Antibody Fv design against a LysR family transcriptional regulator from Pseudomonadota

Target sequence: MSRRQLPPLHALRVFETAARAESLSAAAQELSITHGAVSRQIALLEDWLGQTLFVRQGQRNVATDHARAFAAEISAAFDRIDDAAVRFGKAPQTRIVRVNAQTTLAMHWLIARLPAFHAAYPDVQVVVTTSSSADPAFRGCLLYTS

Starting Fv, numbered sequentially along each chain: VH: QVQLQESGPGLVAPSQSLSITCTVSGFSYNAYVINWVRQPPGKGLEWLGMIASRGRTFYNSALKSRLSISKDNSKSQVFLKMNSLHTDDTARYYCARDVNYSLGYWGQGTTLTVSS VL: DIVLTQSPASLSASVGETVTITCRASGNVGDLLAWYQQKQGKSPQLLVYYATNLADGVPSRFSGSGSGTQYSLKINSLQPDDFGSYYCQHDIDEEDTFGGGTKLEIK

Backbone model:
């Protein structure tokens, strides 16, 4: 495999946050760093890519449509990394309870009660399945509490 | 292929101002990020500031009130200006191009002596 | 501001030895750490970027390692051309910071 050409992970994390935030100042607050630190990381990322990611609109810097598409791809990649870490070593602090709801009525009954259950047991995560079969479409139907 | 060359006055009296020019060549593309770094005789490296491809500037906070970085893309030149010089500003001054979040290309540097 | 502390400040070694230079950051710099070599009378040259990636043309006897706040530059089988000063640097916040340097001298 050839070596990957990637910017630093910190730069991608700052960019993703900035692209979805209402302003660079809001992104800085979320990341607990200064506005100047956010601006510098974005300036270096723009140079690395050879592409403009933010443009000035009035008093604010706004992500371009290209930048928002790029941020979506980065978010998906981070989600895949997180999923892998959960599979291979990251132990969740929550307990997982698996519930098989074989009827639509049982599923609706269960879902209606999950908010109260989560409030009472915040360290328990409920995973619900709708069938006893190994249906691939239902393998991805998971309910998470956070 | 990428070349950076600093030019400056060499000797300046205290309290006066410095202007050093970094000339950038060897690119077919005009976008670049330039950092300024200095090294006093016998001492380590000190970062002074940066100008990004689109002209945004960033400075060493201890020196910010005395520094100004600008560029002229038509001439491929970046300028460092420093006001109110002290003898402690005696150093070799470098420009360096930022590539991959690091200083991949450096000029030879130019020596500034601040002496009365 | 995140401060970089290099150790040792100076180091004597013989050709063929293996040496390790360390850089400790006062806060997490992640993968935004670089190493530079400066030979006497010359400009600095990039050795390592992203904490572990060798710059083009740098021999494989150089290696960078570390994460978070602890980083190292290792030089295997020292050659005469390796003597000089070494600096770490980060650019994680609004301004860059260099370490104080490590002078590597021939024994």
């Amino acid at each position: 495999m050839s070596r990957r050409q990637l910017p630093p992970l910190h730069a991608l994390r700052v960019f993703e946050t900035a692209a979805r935030a209402e302003s660079l100042s809001a992104a800085a607050q979320e990341l607990s760093i200064t506005h100047g630190a956010v601006s510098r990381q974005i300036a270096l990322l723009e140079d690395w890519l050879g592409q403009t990611l933010f443009v000035r609109q009035g008093q604010r810097n706004v992500a371009t449509d290209h930048a928002r598409a790029f941020a979506a791809e980065i978010s998906a990649a981070f989600d895949r990394i997180d999923d892998a870490a959960v599979r291979f070593g990251k132990a969740p602090q929550t307990r997982i309870v698996r519930v098989n709801a074989q009827t639509t009525l049982a599923m609706h009954w269960l879902i209606a009660r999950l908010p109260a259950f989560h409030a009472a047991y915040p360290d328990v995560q409920v995973v619900v399945t709708t069938s006893s079969s190994a249906d691939p479409a239902f393998r991805g139907c998971l309910l998470y509490t956070s | 292929q990428v070349q950076l060359q600093e030019s400056g006055p060499g000797l300046v009296a205290p309290s006066q101002s410095l202007s050093i020019t970094c000339t950038v060549s060897g690119f077919s593309y005009n976008a670049y990020v330039i950092n300024w770094v200095r090294q006093p005789p016998g001492k380590g490296l000190e970062w002074l500031g940066m100008i990004a491809s689109r002209g945004r500037t960033f400075y060493n906070s201890a020196l910010k009130s005395r520094l100004s970085i600008s560029k002229d893309n038509s001439k491929s030149q970046v300028f460092l200006k420093m006001n109110s010089l002290h003898t402690d500003d005696t150093a070799r001054y470098y420009c360096a191009r930022d590539v991959n979040y690091s200083l991949g290309y450096w000029g030879q540097g130019t020596t500034l002596t601040v002496s009365s | 501001d995140i401060v970089l502390t290099q150790s040792p400040a100076s180091l004597s070694a013989s050709v063929g030895e293996t040496v390790t230079i360390t850089c400790r950051a006062s806060g997490n710099v992640g993968d935004l750490l670089a190493w530079y070599q400066q030979k006497q009378g010359k400009s600095p040259q990039l050795l390592v970027y992203y904490a572990t990636n060798l710059a083009d043309g740098v021999p494989s006897r150089f290696s960078g390692s570390g994460s978070g706040t602890q980083y190292s530059l290792k030089i295997n089988s020292l050659q005469p051309d390796d003597f000089g000063s070494y600096y770490c640097q980060h650019d994680i916040d609004e301004e860059d910071t260099f370490g104080g340097g490590t002078k590597l001298e021939i024994k």

All structures and binding outcomes here are computational predictions, not measurements.

Mutant 1. VL Y50L with VL N53F is a much poorer predicted binder than the starting design. In CDR-L2, Y50 lies against target P7 and P8 and hydrogen-bonds to W48 and the L6 backbone, while N53 only grazes target R3. The mutant has no reliable pose. Leucine lacks tyrosine's ring and hydroxyl, a plausible cost, though N53F may contribute.

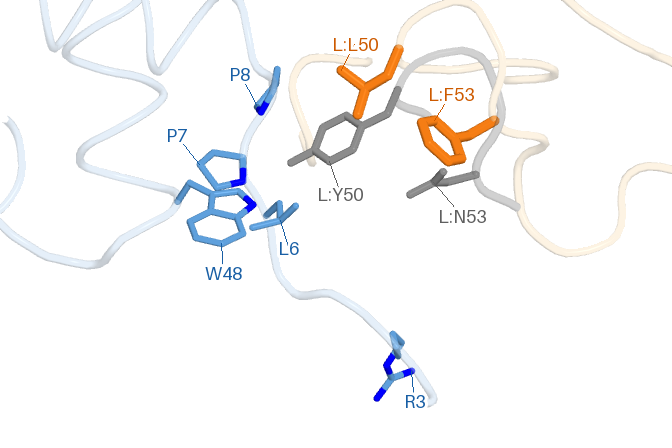
VL Y50L and N53F near target L6, P7, P8 and W48, with old side chains gray, new ones orange and target residues blue. Throughout, dashed lines are the polar contacts of just the one model drawn; the text goes by what most predictions agree on, which may be fewer bonds.

Mutant 2. VH R54K with VL D31N is predicted to bind far more weakly. R54, in CDR-H2, forms a salt bridge with target E46 and a hydrogen bond to the target's F54 backbone. D31, in CDR-L1, touches target P8 and bonds to the L9 backbone. Both substitutions are conservative, yet the model cannot place the mutant with confidence, and the cause is unclear.

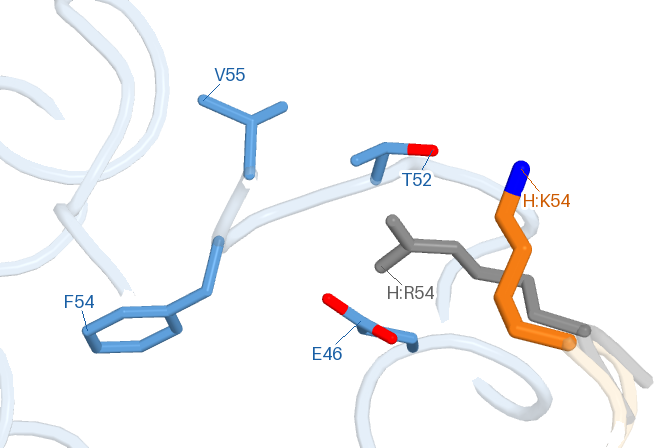
VH R54K beside target E46 and F54, laid onto the earlier design's pose.

Mutant 3. With VH R54K and VL I92V, predicted affinity is much lower. Valine shortens the CDR-L3 side chain that rests on target H10, and lysine keeps arginine's charge with fewer hydrogen-bond donors. No dependable complex emerges to show which difference matters.

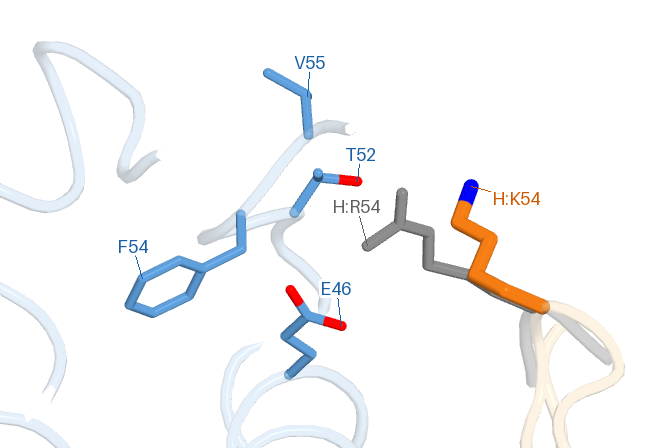
VH R54K near target E46, T52 and F54, overlaid on the earlier pose.

Mutant 4. VH R54K with VL D96S gives a far poorer predicted binder. Serine removes the CDR-L3 charge that pairs with target R40, and the pose is again uncertain. Lysine at VH 54 is common to mutants 2 to 4, which makes it a suspect, though none tests it alone.

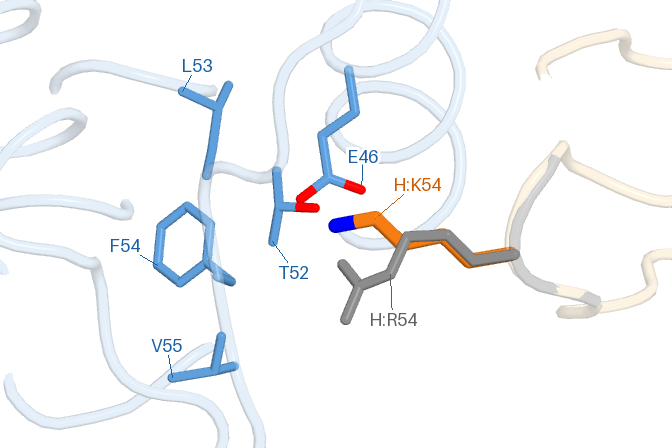
VH R54K with target E46, L53 and F54, placed on the earlier pose.

Mutant 5. VH A52R with VH Y101N is predicted to bind much more weakly. Y101, in CDR-H3, sits against target P8, A11, L44 and W48 and hydrogen-bonds to the backbone of Q41 and L45. Small, polar asparagine probably cannot cover this hydrophobic patch. Arginine also adds bulk in CDR-H2, where A52 just brushes target A43. Without a trustworthy pose, the effects cannot be separated.

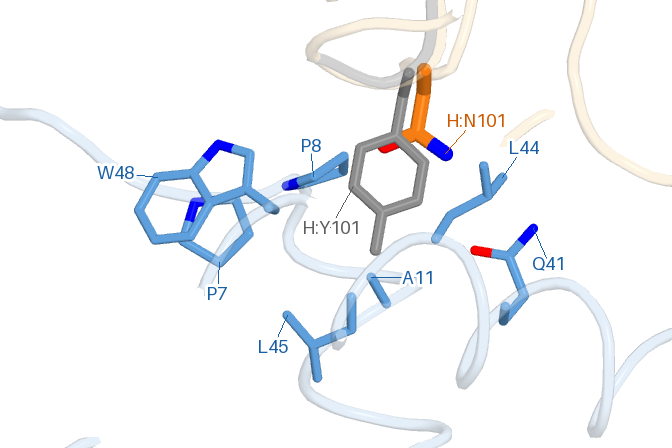
VH Y101N among target P8, A11, L44 and W48, laid onto the earlier pose.

Mutant 6. VL G30H is a better predicted binder. Glycine makes no stable target contact from this CDR-L1 position, whereas histidine packs against target H10. The added ring contact apparently outweighs losses nearby: VL D31 lets go of target P8 and the L9 backbone, and VL Y50 loses its bond to the L6 backbone. This mutant becomes the working design.

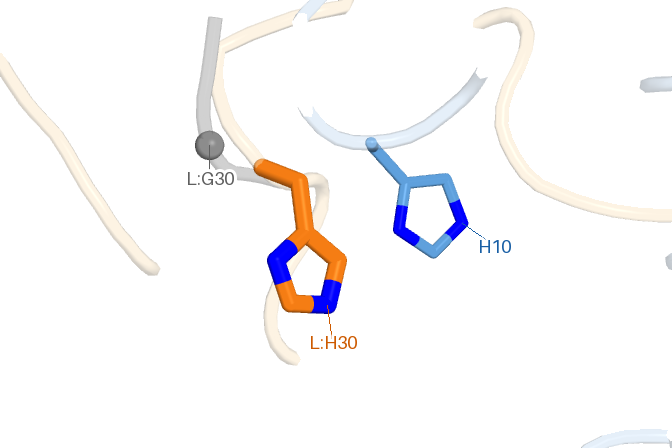
VL G30H next to target H10.

Mutant 7. Predicted affinity is far lower for VH R56K with VL D96S than for the working design. R56, in CDR-H2, hydrogen-bonds to target S39, and VL D96 pairs with the neighboring R40. Shorter lysine may not reproduce arginine's bond, but the pose is too uncertain to assign the loss to either substitution.

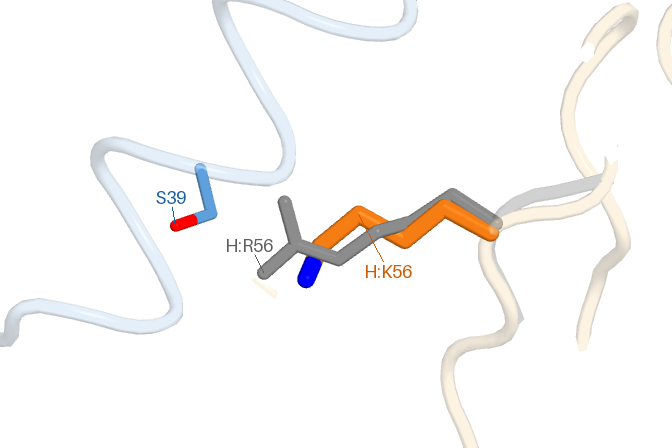
VH R56K beside target S39, overlaid on the earlier pose.

Mutant 8. VH R56S with VL D91W is a much poorer predicted binder, with no convincing pose. Serine is probably too short to reach target S39 as R56 does. D91, in CDR-L3, bonds to target Q41 through a backbone contact. Tryptophan could keep that in principle, but its bulk may crowd the helix carrying R40 and Q41.

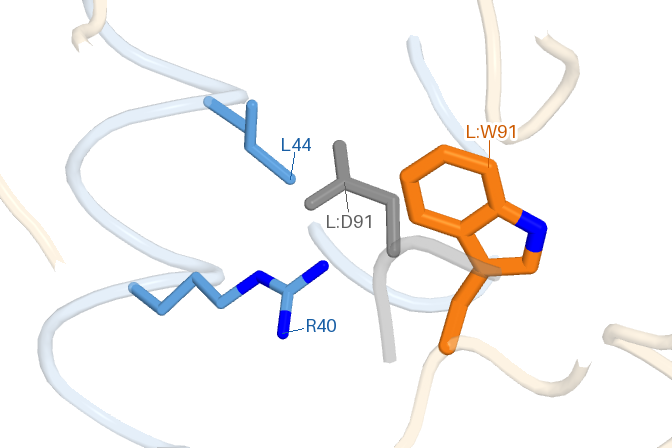
VL D91W near target R40 and L44.

Mutant 9. VH F58Y is predicted to bind far more weakly. The CDR-H2 phenylalanine lies against target S39, R40 and A43, and with tyrosine the complex is no longer modelled reliably. The only addition is a hydroxyl, so the site may lack room for it or a partner to bond with it.

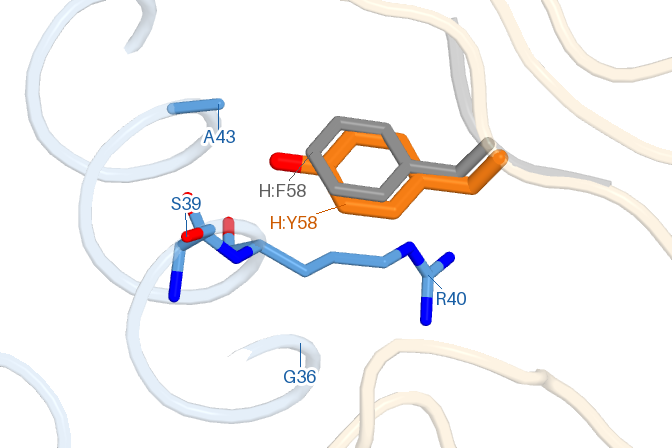
VH F58Y against target G36, S39, R40 and A43, placed on the earlier pose.

Mutant 10. VL E94I lowers predicted affinity. The CDR-L3 glutamate rests on target G36, and the isoleucine mutant has no well-defined pose. A flexible, acidic side chain may suit this spot near target R40 better than a branched, hydrophobic one, although E94 shows no salt bridge.

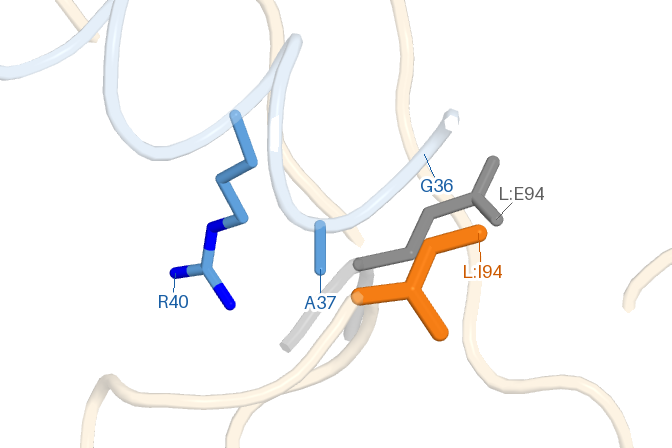
VL E94I beside target G36, A37 and R40.

Mutant 11. VH Y101L with VL D96V makes a far poorer predicted binder. In the working design, Y101 covers target P8, A11 and L44 and bonds to the L45 backbone. Leucine is hydrophobic but lacks the broad, flat ring, and valine gives up the VL D96 salt bridge to target R40. Either could matter, and the pose is unresolved.

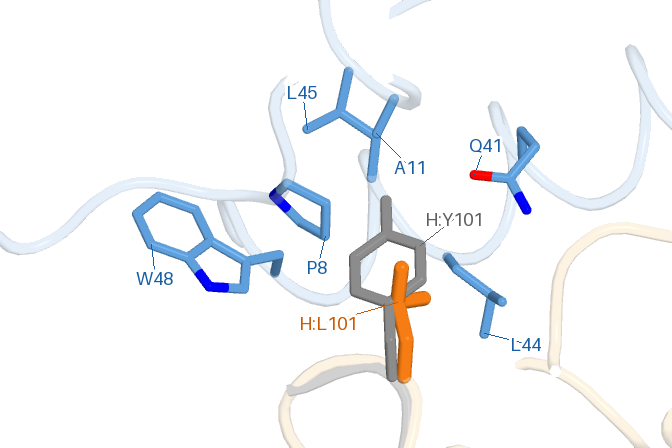
VH Y101L among target P8, A11, L44 and W48, laid onto the earlier pose.

Mutant 12. VL D93Q with VL D96V is predicted to bind much more weakly, again without a reliable pose. Both aspartates engage target R40, D93 through a backbone hydrogen bond and D96 through a salt bridge. Removing both may leave CDR-L3 too little negative charge for this arginine, or may reshape the loop.

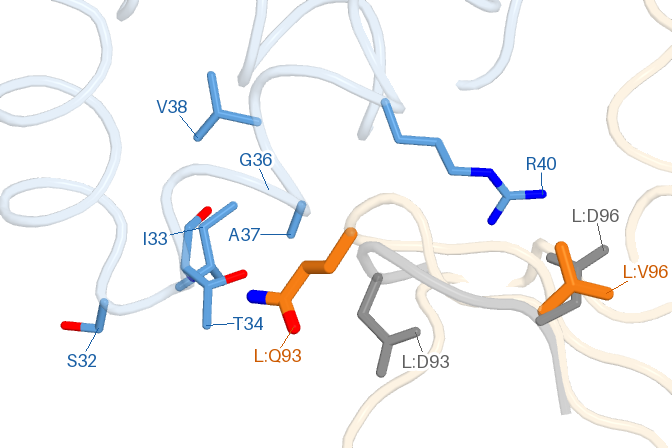
VL D93Q and D96V near target G36, A37 and R40, overlaid on the earlier pose.

Mutant 13. With VH R54N and VL I92V, predicted affinity is higher. R54 had paired with target E46, packed against T52 and bonded to the F54 backbone, while N54 only skims E46. V92 trades isoleucine's contact with target H10 for a backbone hydrogen bond to Q41. The E46 salt bridge therefore looks dispensable, and its loss is an unlikely explanation for the lysine mutants. The new bond may help, but neither substitution is isolated. Both enter the working design.

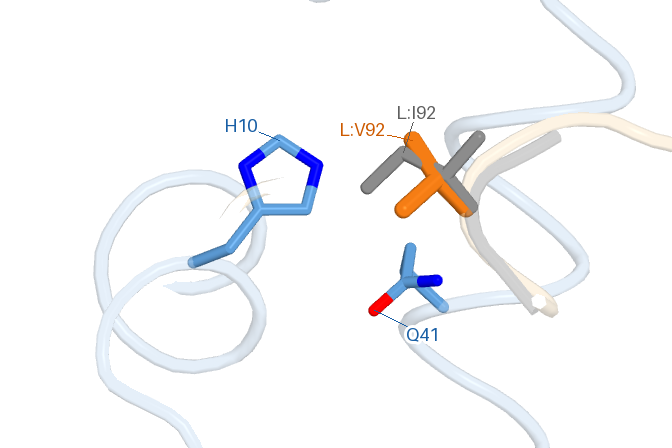
VL I92V with target H10 and Q41.

Mutant 14. VH Y101F with VL D96S is predicted to bind more tightly. Phenylalanine keeps the contacts with target P8, A11, L44 and W48, and packs against L45 in place of tyrosine's hydrogen bond to its backbone. S96 hardly reaches target R40, but VL D91 takes over the salt bridge. VL V92 now rests on target H10 and loses its Q41 bond, and VH S53 loses its bond to target D47. A nonpolar ring in a hydrophobic patch and a substitute partner for R40 plausibly explain the result, though their shares are unknown. Both substitutions are carried forward.

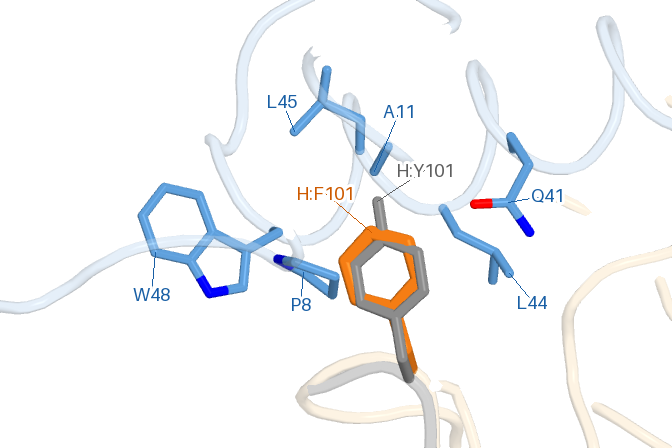
VH Y101F among target P8, A11, L44, L45 and W48.

Mutant 15. VH V33I leaves predicted affinity essentially unchanged. The larger CDR-H1 side chain still touches target D47 and also reaches L44, but VH M50 loses its own contact with L44. One contact seems simply to replace another, and the working design keeps valine.

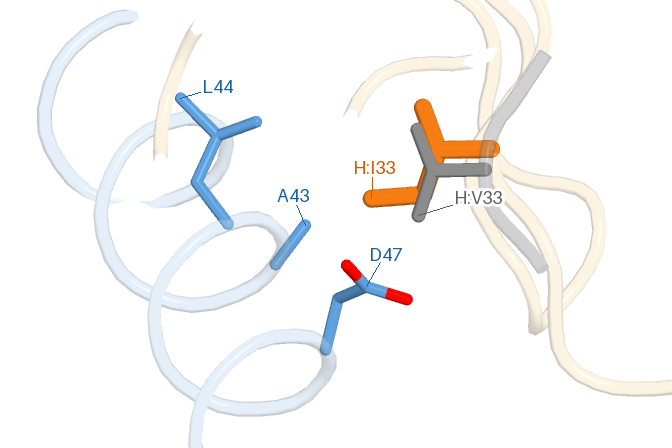
VH V33I beside target A43, L44 and D47.

The best design is mutant 14, carrying VH R54N and Y101F with VL G30H, I92V and D96S. It is a far better predicted binder than the starting design, and its interface is modelled with confidence.

Final sequence: VH: QVQLQESGPGLVAPSQSLSITCTVSGFSYNAYVINWVRQPPGKGLEWLGMIASNGRTFYNSALKSRLSISKDNSKSQVFLKMNSLHTDDTARYYCARDVNFSLGYWGQGTTLTVSS VL: DIVLTQSPASLSASVGETVTITCRASGNVHDLLAWYQQKQGKSPQLLVYYATNLADGVPSRFSGSGSGTQYSLKINSLQPDDFGSYYCQHDVDEESTFGGGTKLEIK

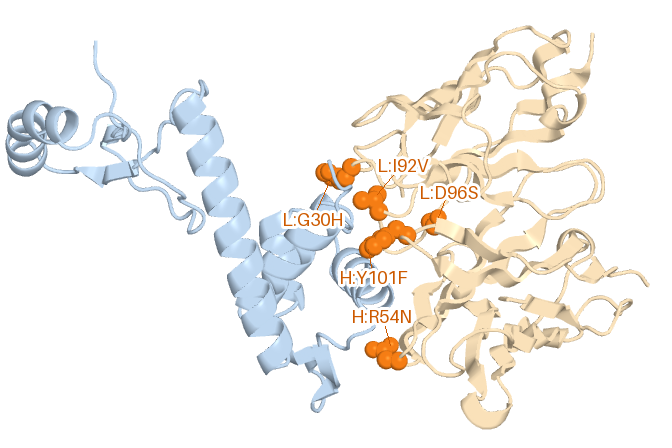
The final complex, with the target pale blue, the binder pale orange and side chains that differ from the start as orange spheres.

The predictions favor an aromatic ring at VH 101 on the hydrophobic patch of target P8, A11, L44, L45 and W48, with VL Y50 and VH N100 hydrogen-bonding to W48. Around target H10 they favor histidine at VL 30, alongside small aliphatic side chains at VL 32 and 92. Target R40 appears to want an acidic CDR-L3 partner, which VL D91 can supply in place of D96. Along the same helix, the modelled interface rests on VH R56 bonding to S39, VH F58 and M50 packing against R40, and VL E94 lying on G36. A salt bridge to target E46 seems unnecessary.

The clearest substitutions to avoid are VH F58Y and VL E94I, each predicted to weaken binding on its own. Evidence from paired substitutions also argues, less firmly, against lysine at VH 54, replacing VH R56, losing the ring at VH 101 or VL 50, adding bulk at VL 91, and stripping several acidic residues from CDR-L3 at once.